The starting design is an antibody Fv against holo-[acyl-carrier-protein] synthase. Its structures and outcomes, and those of every variant here, come from computation rather than measurement.

Target: MIIGIGSDLCDIRRIEKSLERFGDRFTHKVFTETERTRSERKPDRASSYAKRFAAKEACSKALGTGLKRGVHLAGMGVVNLPSGQPTMALTGGALERLKAMVPEGMEPVIHLSLTDDHPYAQAFVIIEALPKR

Starting design: VH: EVQLQESGPSLVKPSQTLSLTCSVTGDSVTSEFWSWIRKFPGNKLEYMGYIEDDGSTTYHPSLKSRISITRDTSKNQYYLQLNSVTTEDTATYYCARGGNIYWGQGTSVTVSS VL: DIVLTQSPATLSVTPGDSVSLSCRASQSVGSSLHWYQQKSHESPRLLIKYASTRLSGIPSRFSGSGSGTDFTLSINSVETEDFGMYFCQQSRKMPLTFGGGTKLEIK

The predicted pose of the binder on its target:
Amino acid sequence: MIIGIGSDLCDIRRIEKSLERFGDRFTHKVFTETERTRSERKPDRASSYAKRFAAKEACSKALGTGLKRGVHLAGMGVVNLPSGQPTMALTGGALERLKAMVPEGMEPVIHLSLTDDHPYAQAFVIIEALPKR
Amino acid sequence: EVQLQESGPSLVKPSQTLSLTCSVTGDSVTSEFWSWIRKFPGNKLEYMGYIEDDGSTTYHPSLKSRISITRDTSKNQYYLQLNSVTTEDTATYYCARGGNIYWGQGTSVTVSS
Amino acid sequence: DIVLTQSPATLSVTPGDSVSLSCRASQSVGSSLHWYQQKSHESPRLLIKYASTRLSGIPSRFSGSGSGTDFTLSINSVETEDFGMYFCQQSRKMPLTFGGGTKLEIK
Repeated sequence: MIIGIGSDLCDIRRIEKSLERFGDRFTHKVFTETERTRSERKPDRASSYAKRFAAKEACSKALGTGLKRGVHLAGMGVVNLPSGQPTMALTGGALERLKAMVPEGMEPVIHLSLTDDHPYAQAFVIIEALPKR
Repeated sequence: EVQLQESGPSLVKPSQTLSLTCSVTGDSVTSEFWSWIRKFPGNKLEYMGYIEDDGSTTYHPSLKSRISITRDTSKNQYYLQLNSVTTEDTATYYCARGGNIYWGQGTSVTVSS
Repeated sequence: DIVLTQSPATLSVTPGDSVSLSCRASQSVGSSLHWYQQKSHESPRLLIKYASTRLSGIPSRFSGSGSGTDFTLSINSVETEDFGMYFCQQSRKMPLTFGGGTKLEIK
């Protein structure tokens, strides 16, 4: 059953500005090592960072908290499944919130979709609860 | 170590489709960004587009209506298809791996009657 | 499109000279400007990313500077292996664009 949904639209130019002004200080504060490694290899790294920023915002909305109650940007990381499909890996307060949302006897599954069409990046997050095996 | 090698025709007639293959060794085409870049006579370079590890593509806006970048994971290859070529598409075509650190040797393509 | 103008088009030098290659952008690219070298019959080689970050294995005689619209690639004490073409490329905005190149040749 669906227990959360969120979406976000991020202006890539805002991310470009943050990269120019703050560089590594911005990227290390907001993004995981996996996200930085992937984004720094992309030909236009700002679009990759913007999609991941949108994913974190969408995830915080799907958790129902926004960036409050221990839910921080760095605790919601985009990762890829073995198939190449993107999803979210949660840590810290974001993970605790996710566990609290899931009914007894169930486990969460996070679905993530990313796209960009300059100057915007977009993310959609759906959190689903499924019966444990 | 990663190696890339372009292959395909050296001569294509106007209005036909240019099809090029990039063969990859030392890495998987599903793990990175894979690009096509071309160099025109006179040393002008153009970034044509790329395919990501999830199969999504990004193209130069002026080429978007006639370009296709695809891959075959079983052969560890990725492809360029450029439709409706003209003499202005005469160039050396390069395949390149993410960050543009690993480039193929390039293949020269002439579009002529 | 962001136009990158490189100057000079050709630079003739003697080995041991120090040189500067210019790249000017038609609008700000922040620090999203990269430098490539291409020798005859070779593929392009990335030297400097993000204006000033030299890649591993690139000799320390190469350095990059600048931000916004004005960028410089400096080669301190040119060696015979450095002759060839040099291109700048911006990654701030699609389409990704290259400069017209500077040819570094022996005098």

H: and L: mark the binder's heavy and light chains, each numbered sequentially, and unprefixed residues are the target's. H:F33, H:Y47, H:Y50 and L:L96 surround the loop residue P43, while H:E32, H:E52 and H:D53 pair with nearby positive charges. On the light chain, L:Y50 meets R45, and L:R92 reaches the helical acids E16 and E20.

Problem: Does H:E52L make this a better binder?

Solution: No, it is predicted to be a worse one. The CDR-H2 glutamate forms salt bridges with K42 and K51, and with leucine the model finds no reliable pose. A greasy side chain probably suits this basic patch poorly.

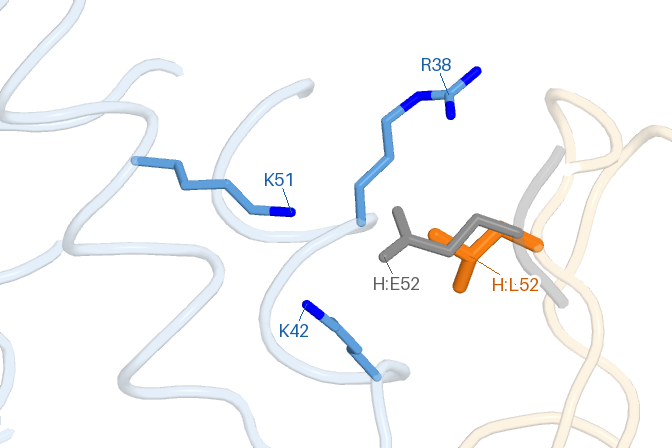
H:E52L near R38, K42 and K51, with the old side chain gray, the new one orange and target residues blue. The close-ups each come from a single predicted structure, whose polar contacts are dashed; the text goes by what most predictions agree on, which may be fewer bonds.

Problem: How does predicted affinity change with H:S35R and L:L96R?

Solution: It falls. H:S35 in CDR-H1 only grazes P43, L:L96 in CDR-L3 rests against it, and the variant's placement is uncertain. Two long cations may fit badly around a proline in a basic region, though neither is tested alone.

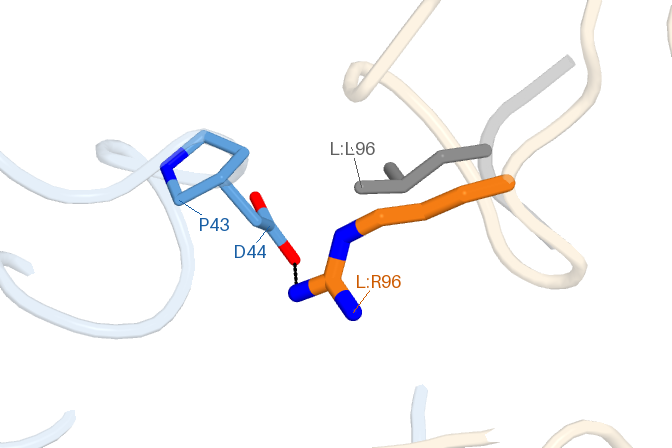
L:L96R beside P43 and D44.

Problem: Before I order H:E52F with L:M94R, do they hurt binding?

Solution: Yes, predicted binding suffers. Phenylalanine removes the charge that pairs with K42 and K51, while arginine replaces a CDR-L3 methionine that brushes D44. No dependable pose emerges. The lost acid may matter again, but the second replacement clouds that reading.

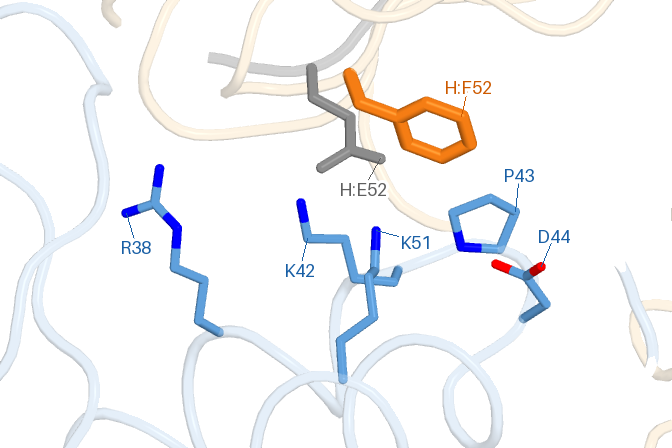
H:E52F near R38, K42, P43, D44 and K51.

Problem: Should I worry about H:D53F with L:S31A?

Solution: Yes, binding is predicted to worsen. H:D53 in CDR-H2 forms a salt bridge with R38, whereas L:S31 in CDR-L1 hardly reaches R45. The variant cannot be placed with confidence, and the lost charge pair is the likelier cause.

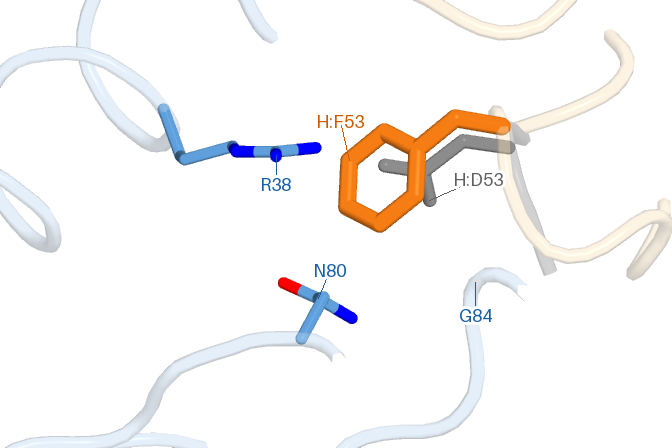
H:D53F near R38, N80 and G84.

Problem: Do H:G99D and L:G30Y improve the binder?

Solution: Yes, in the prediction they do, and this design becomes the running best. In CDR-H3, H:D99 keeps the glycine's backbone hydrogen bond with R41 and adds packing there. In CDR-L1, a glycine that skims E20 becomes a tyrosine lying across E16, K17 and E20, and L:S31 and L:S67 also engage E20. The added contact may outweigh the salt bridges lost from H:E52 to K42 and K51 and from L:R92 to E20.

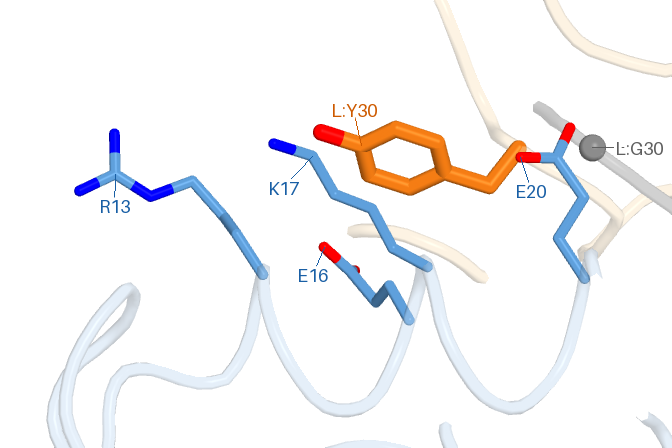
L:G30Y beside R13, E16, K17 and E20.

Problem: What happens to predicted affinity with H:D27P and H:Y50D?

Solution: It falls sharply. In the running best, H:D27 in CDR-H1 pairs with R41, while H:Y50 in CDR-H2 lies against K42 and P43 and hydrogen-bonds to D44. The variant has no trustworthy pose. Proline cannot keep the salt bridge, and aspartate may be both too small and repelled by D44.

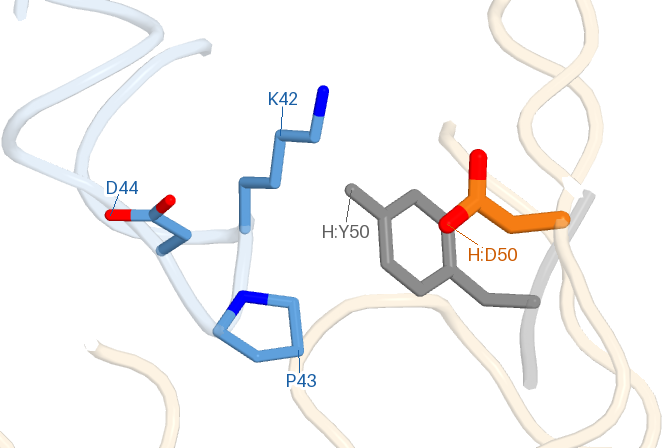
H:Y50D beside K42, P43 and D44.

Problem: Would ordering L:S31H with L:Y50D cost me binding?

Solution: Yes, the predicted loss is large. L:S31 sits against E20, and L:Y50 in CDR-L2 against R45. The model cannot settle how the variant binds. An acid might seem a natural partner for R45, but the ring's surface may matter more, or histidine may crowd E20.

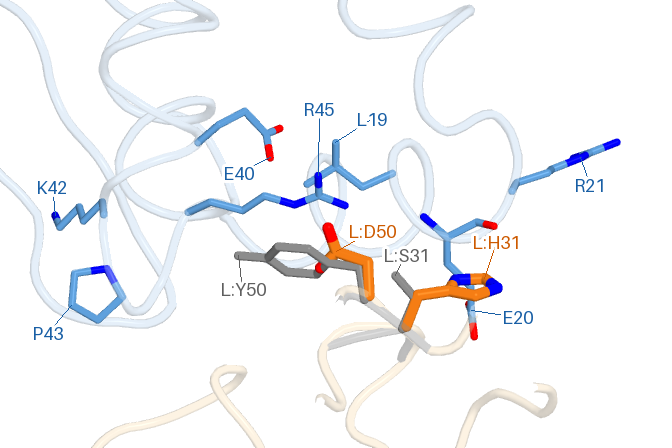
L:Y50D and L:S31H laid onto the earlier design's pose, near L19, E20, R21, E40, K42, P43 and R45.

Problem: I'm worried about H:Y50R. Should I be?

Solution: Yes, binding is predicted to be much worse. This lone replacement removes the tyrosine serving K42, P43 and D44, and leaves the pose in doubt. Arginine could in principle pair with D44, but it lacks the aromatic ring and may repel K42.

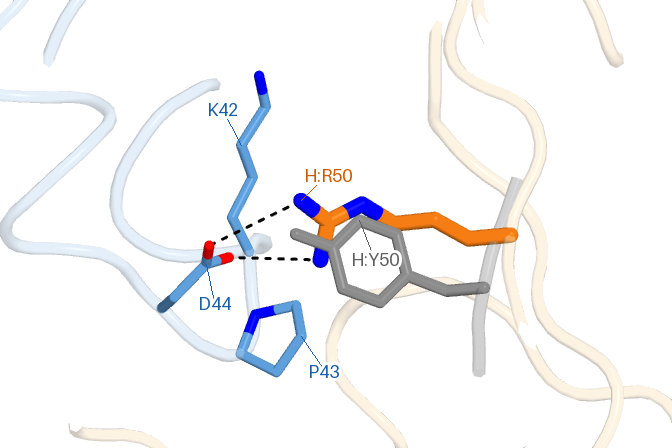
H:Y50R beside K42, P43 and D44.

Problem: Is the binder better with H:Y50M and H:D53Y?

Solution: No, it is predicted to be worse. Methionine keeps contact with P43 but not K42 or D44, and H:Y53 leans on R38 without the salt bridge. H:F33 loses R38 and P43, and H:Y47 loses P43, suggesting a looser hold on the loop.

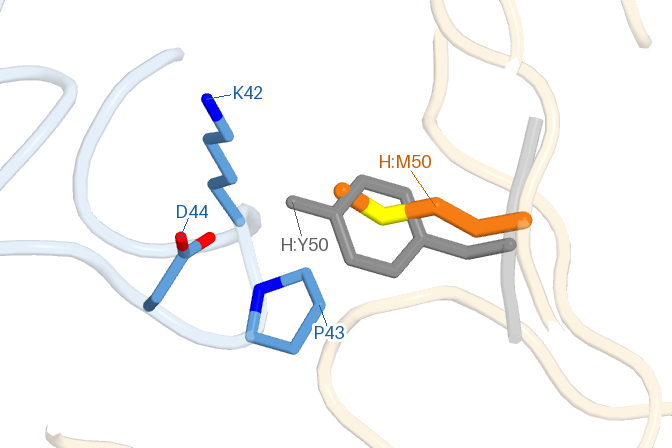
H:Y50M beside K42, P43 and D44.

Problem: Describe the change in predicted affinity from H:Y50M with H:R97E.

Solution: It drops steeply. H:R97 in CDR-H3 lies close to the like-charged R41, so reversing its charge looks attractive. But the tyrosine on the K42–D44 loop goes too, and no convincing pose remains. The reversal's own effect is unknown.

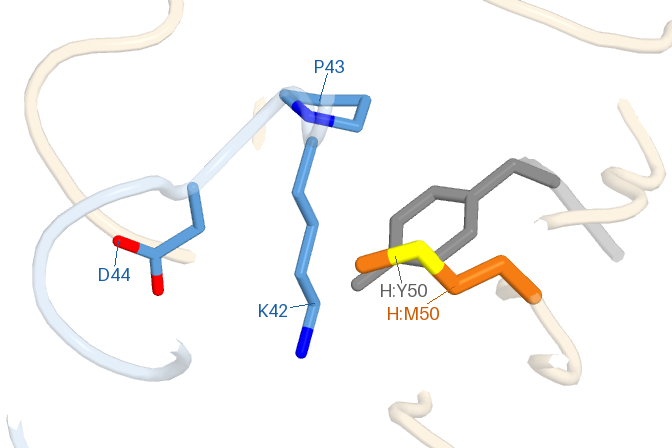
H:Y50M near K42, P43 and D44.

Problem: Before H:Y50L and H:R97Y go on the order sheet, do they harm binding?

Solution: Yes, predicted binding suffers badly. Tyrosine removes the positive charge near R41, and leucine replaces the ring against K42 and P43. The binder's position is again unresolved, which fits a need for that ring without isolating it.

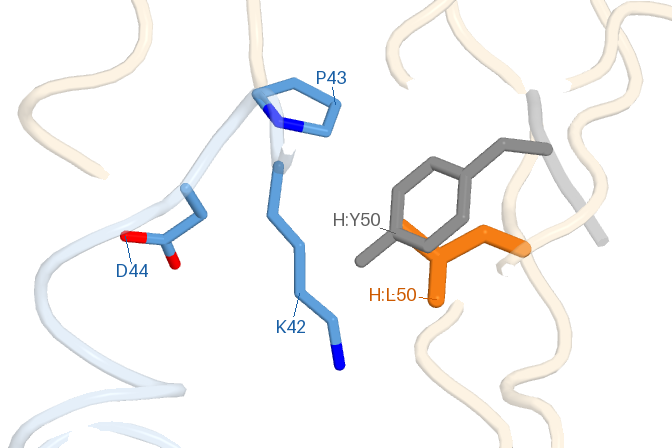
H:Y50L beside K42, P43 and D44.

Problem: Might H:E32N with H:F33S wreck binding?

Solution: No, predicted binding improves greatly, making this the running best. In CDR-H1, H:N32 still touches R41 but gives up the salt bridge. H:S33 touches only K42, where phenylalanine met R38, R41, K42 and P43. H:E52 switches its salt bridge from R38 to K42, H:T30 reaches P82 and S83, and H:Y50 loses its bond to D44. Less bulk may let the loop settle better, though these contacts hardly explain so large a gain.

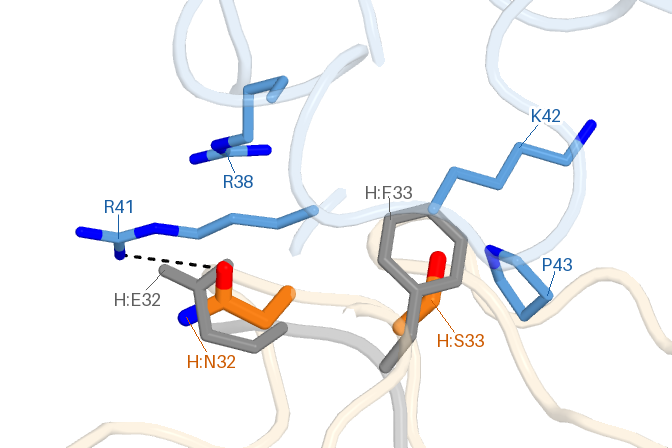
H:F33S and H:E32N near R38, R41, K42 and P43.

Problem: Does L:R92T make a better binder?

Solution: Yes, the prediction favors it, and it is carried forward. In CDR-L3, a salt bridge with E16 becomes a hydrogen bond. L:S32 now bonds to E16 too, L:S31 rests on E20, and H:Y50 regains D44, while H:T30 leaves P82 and S83. A short polar side chain may let its neighbors approach the helix.

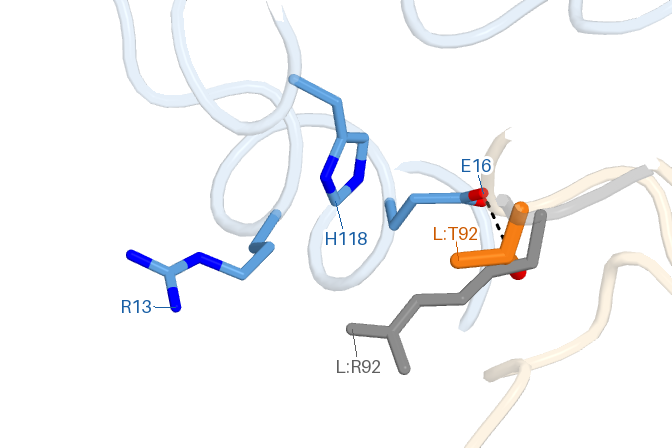
L:R92T beside R13, E16 and H118.

Problem: Where does predicted affinity go with H:N32W and L:K93E?

Solution: It rises, and both replacements join the running best. Tryptophan offers R41 a broad ring in place of a small amide. In CDR-L3, L:E93 keeps the lysine's contact with H118 and adds a hydrogen bond. H:S31 and H:S33 form hydrogen bonds with R41 as H:D99 lets go of it, and H:R97 no longer sits close to its charge. Either replacement could supply the gain.

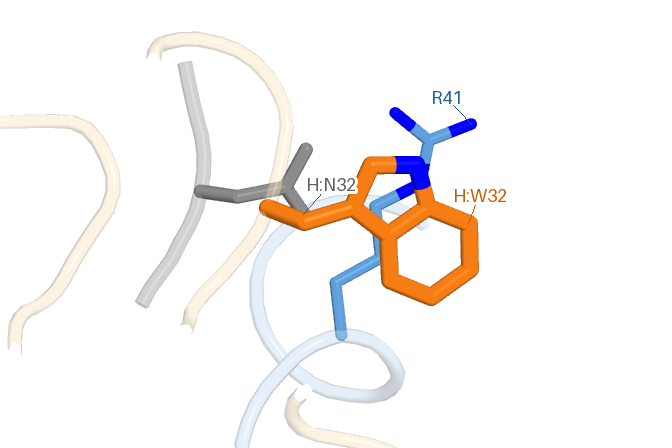
H:N32W beside R41.

Problem: If I order H:Y50F with L:E93L, does binding suffer?

Solution: No, the pair is predicted to be essentially neutral, and it is not kept. Phenylalanine holds P43 but loses the packing and hydrogen bonds with K42 and D44. Leucine touches H118 without bonding to it, and the L:G68 backbone gains a bond to E20. The lost bonds seem dispensable, unless opposing effects cancel.

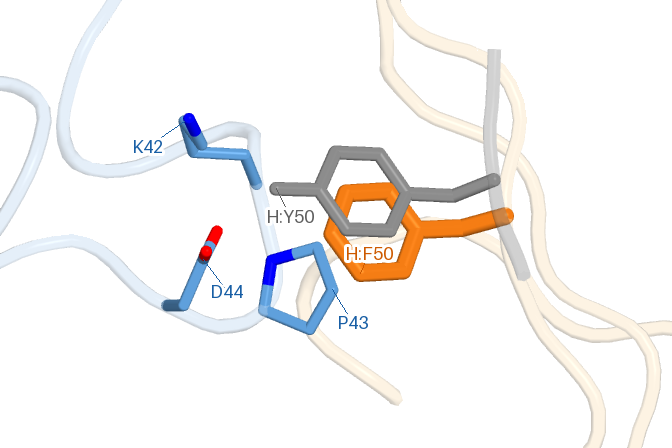
H:Y50F beside K42, P43 and D44.

Problem: Is L:Y50L a reason to worry about binding?

Solution: Yes, it is predicted to weaken binding greatly. Leucine still contacts R45, and L:S67 loses its hydrogen bond to E20, which seems too little to explain the drop. An aromatic face may suit arginine's flat, charged end better than leucine does.

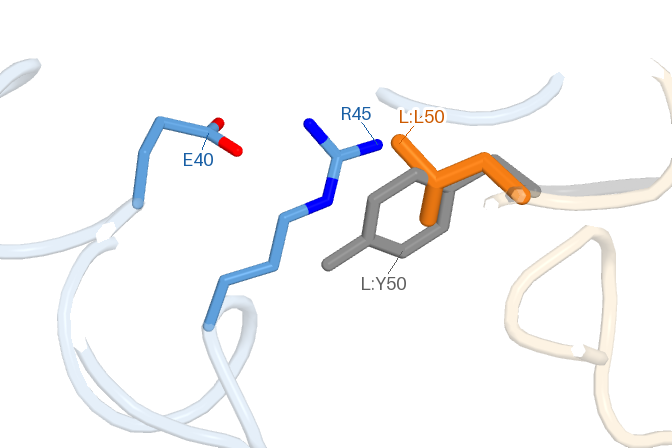
L:Y50L beside E40 and R45.

Problem: Do H:Y50G and L:Y30A make a better binder?

Solution: No, a far worse one in the prediction. Glycine has no lasting contact where tyrosine held K42, P43 and D44. Alanine reaches only E16, where tyrosine also covered R13, K17 and E20. H:Y47 loses P43 and H:S33 its backbone bond with R41, while L:M94 gains contact with D44. Both missing rings plausibly contribute.

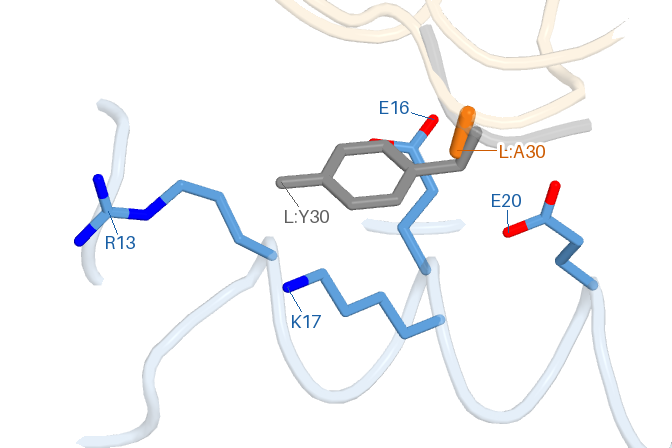
L:Y30A beside R13, E16, K17 and E20.

The best design overall carries H:E32W, H:F33S, H:G99D, L:G30Y, L:R92T and L:K93E. It is predicted to bind far better than the start, with a confidently modelled interface.

Final design: VH: EVQLQESGPSLVKPSQTLSLTCSVTGDSVTSWSWSWIRKFPGNKLEYMGYIEDDGSTTYHPSLKSRISITRDTSKNQYYLQLNSVTTEDTATYYCARGDNIYWGQGTSVTVSS VL: DIVLTQSPATLSVTPGDSVSLSCRASQSVYSSLHWYQQKSHESPRLLIKYASTRLSGIPSRFSGSGSGTDFTLSINSVETEDFGMYFCQQSTEMPLTFGGGTKLEIK

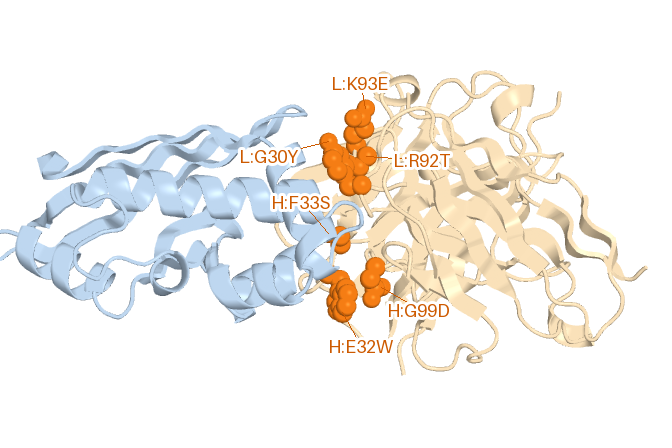
The final complex, with the target pale blue, the binder pale orange and side chains that differ from the start as orange spheres.

For this target, the predictions favor aromatic rings at H:50 against P43 and at L:50 against R45. The hydroxyl at H:50 appears optional, but every design with a non-aromatic residue at either position fares worse. They also favor tyrosine at L:30 across the R13–E20 helix, and tryptophan at H:32 with a small serine at H:33 around R41 and K42, although these all arrive in paired replacements.

Acids at H:52 and H:53 appear to suit K42 and R38, and a short hydrogen-bonding threonine at L:92 suits E16 better than arginine does. L:93, against H118, seems to accept glutamate or leucine. The predictions argue against crowding P43 with arginines, trading the CDR-H2 acids for hydrophobic residues, or giving up either ring at position 50 for a possible charge pair.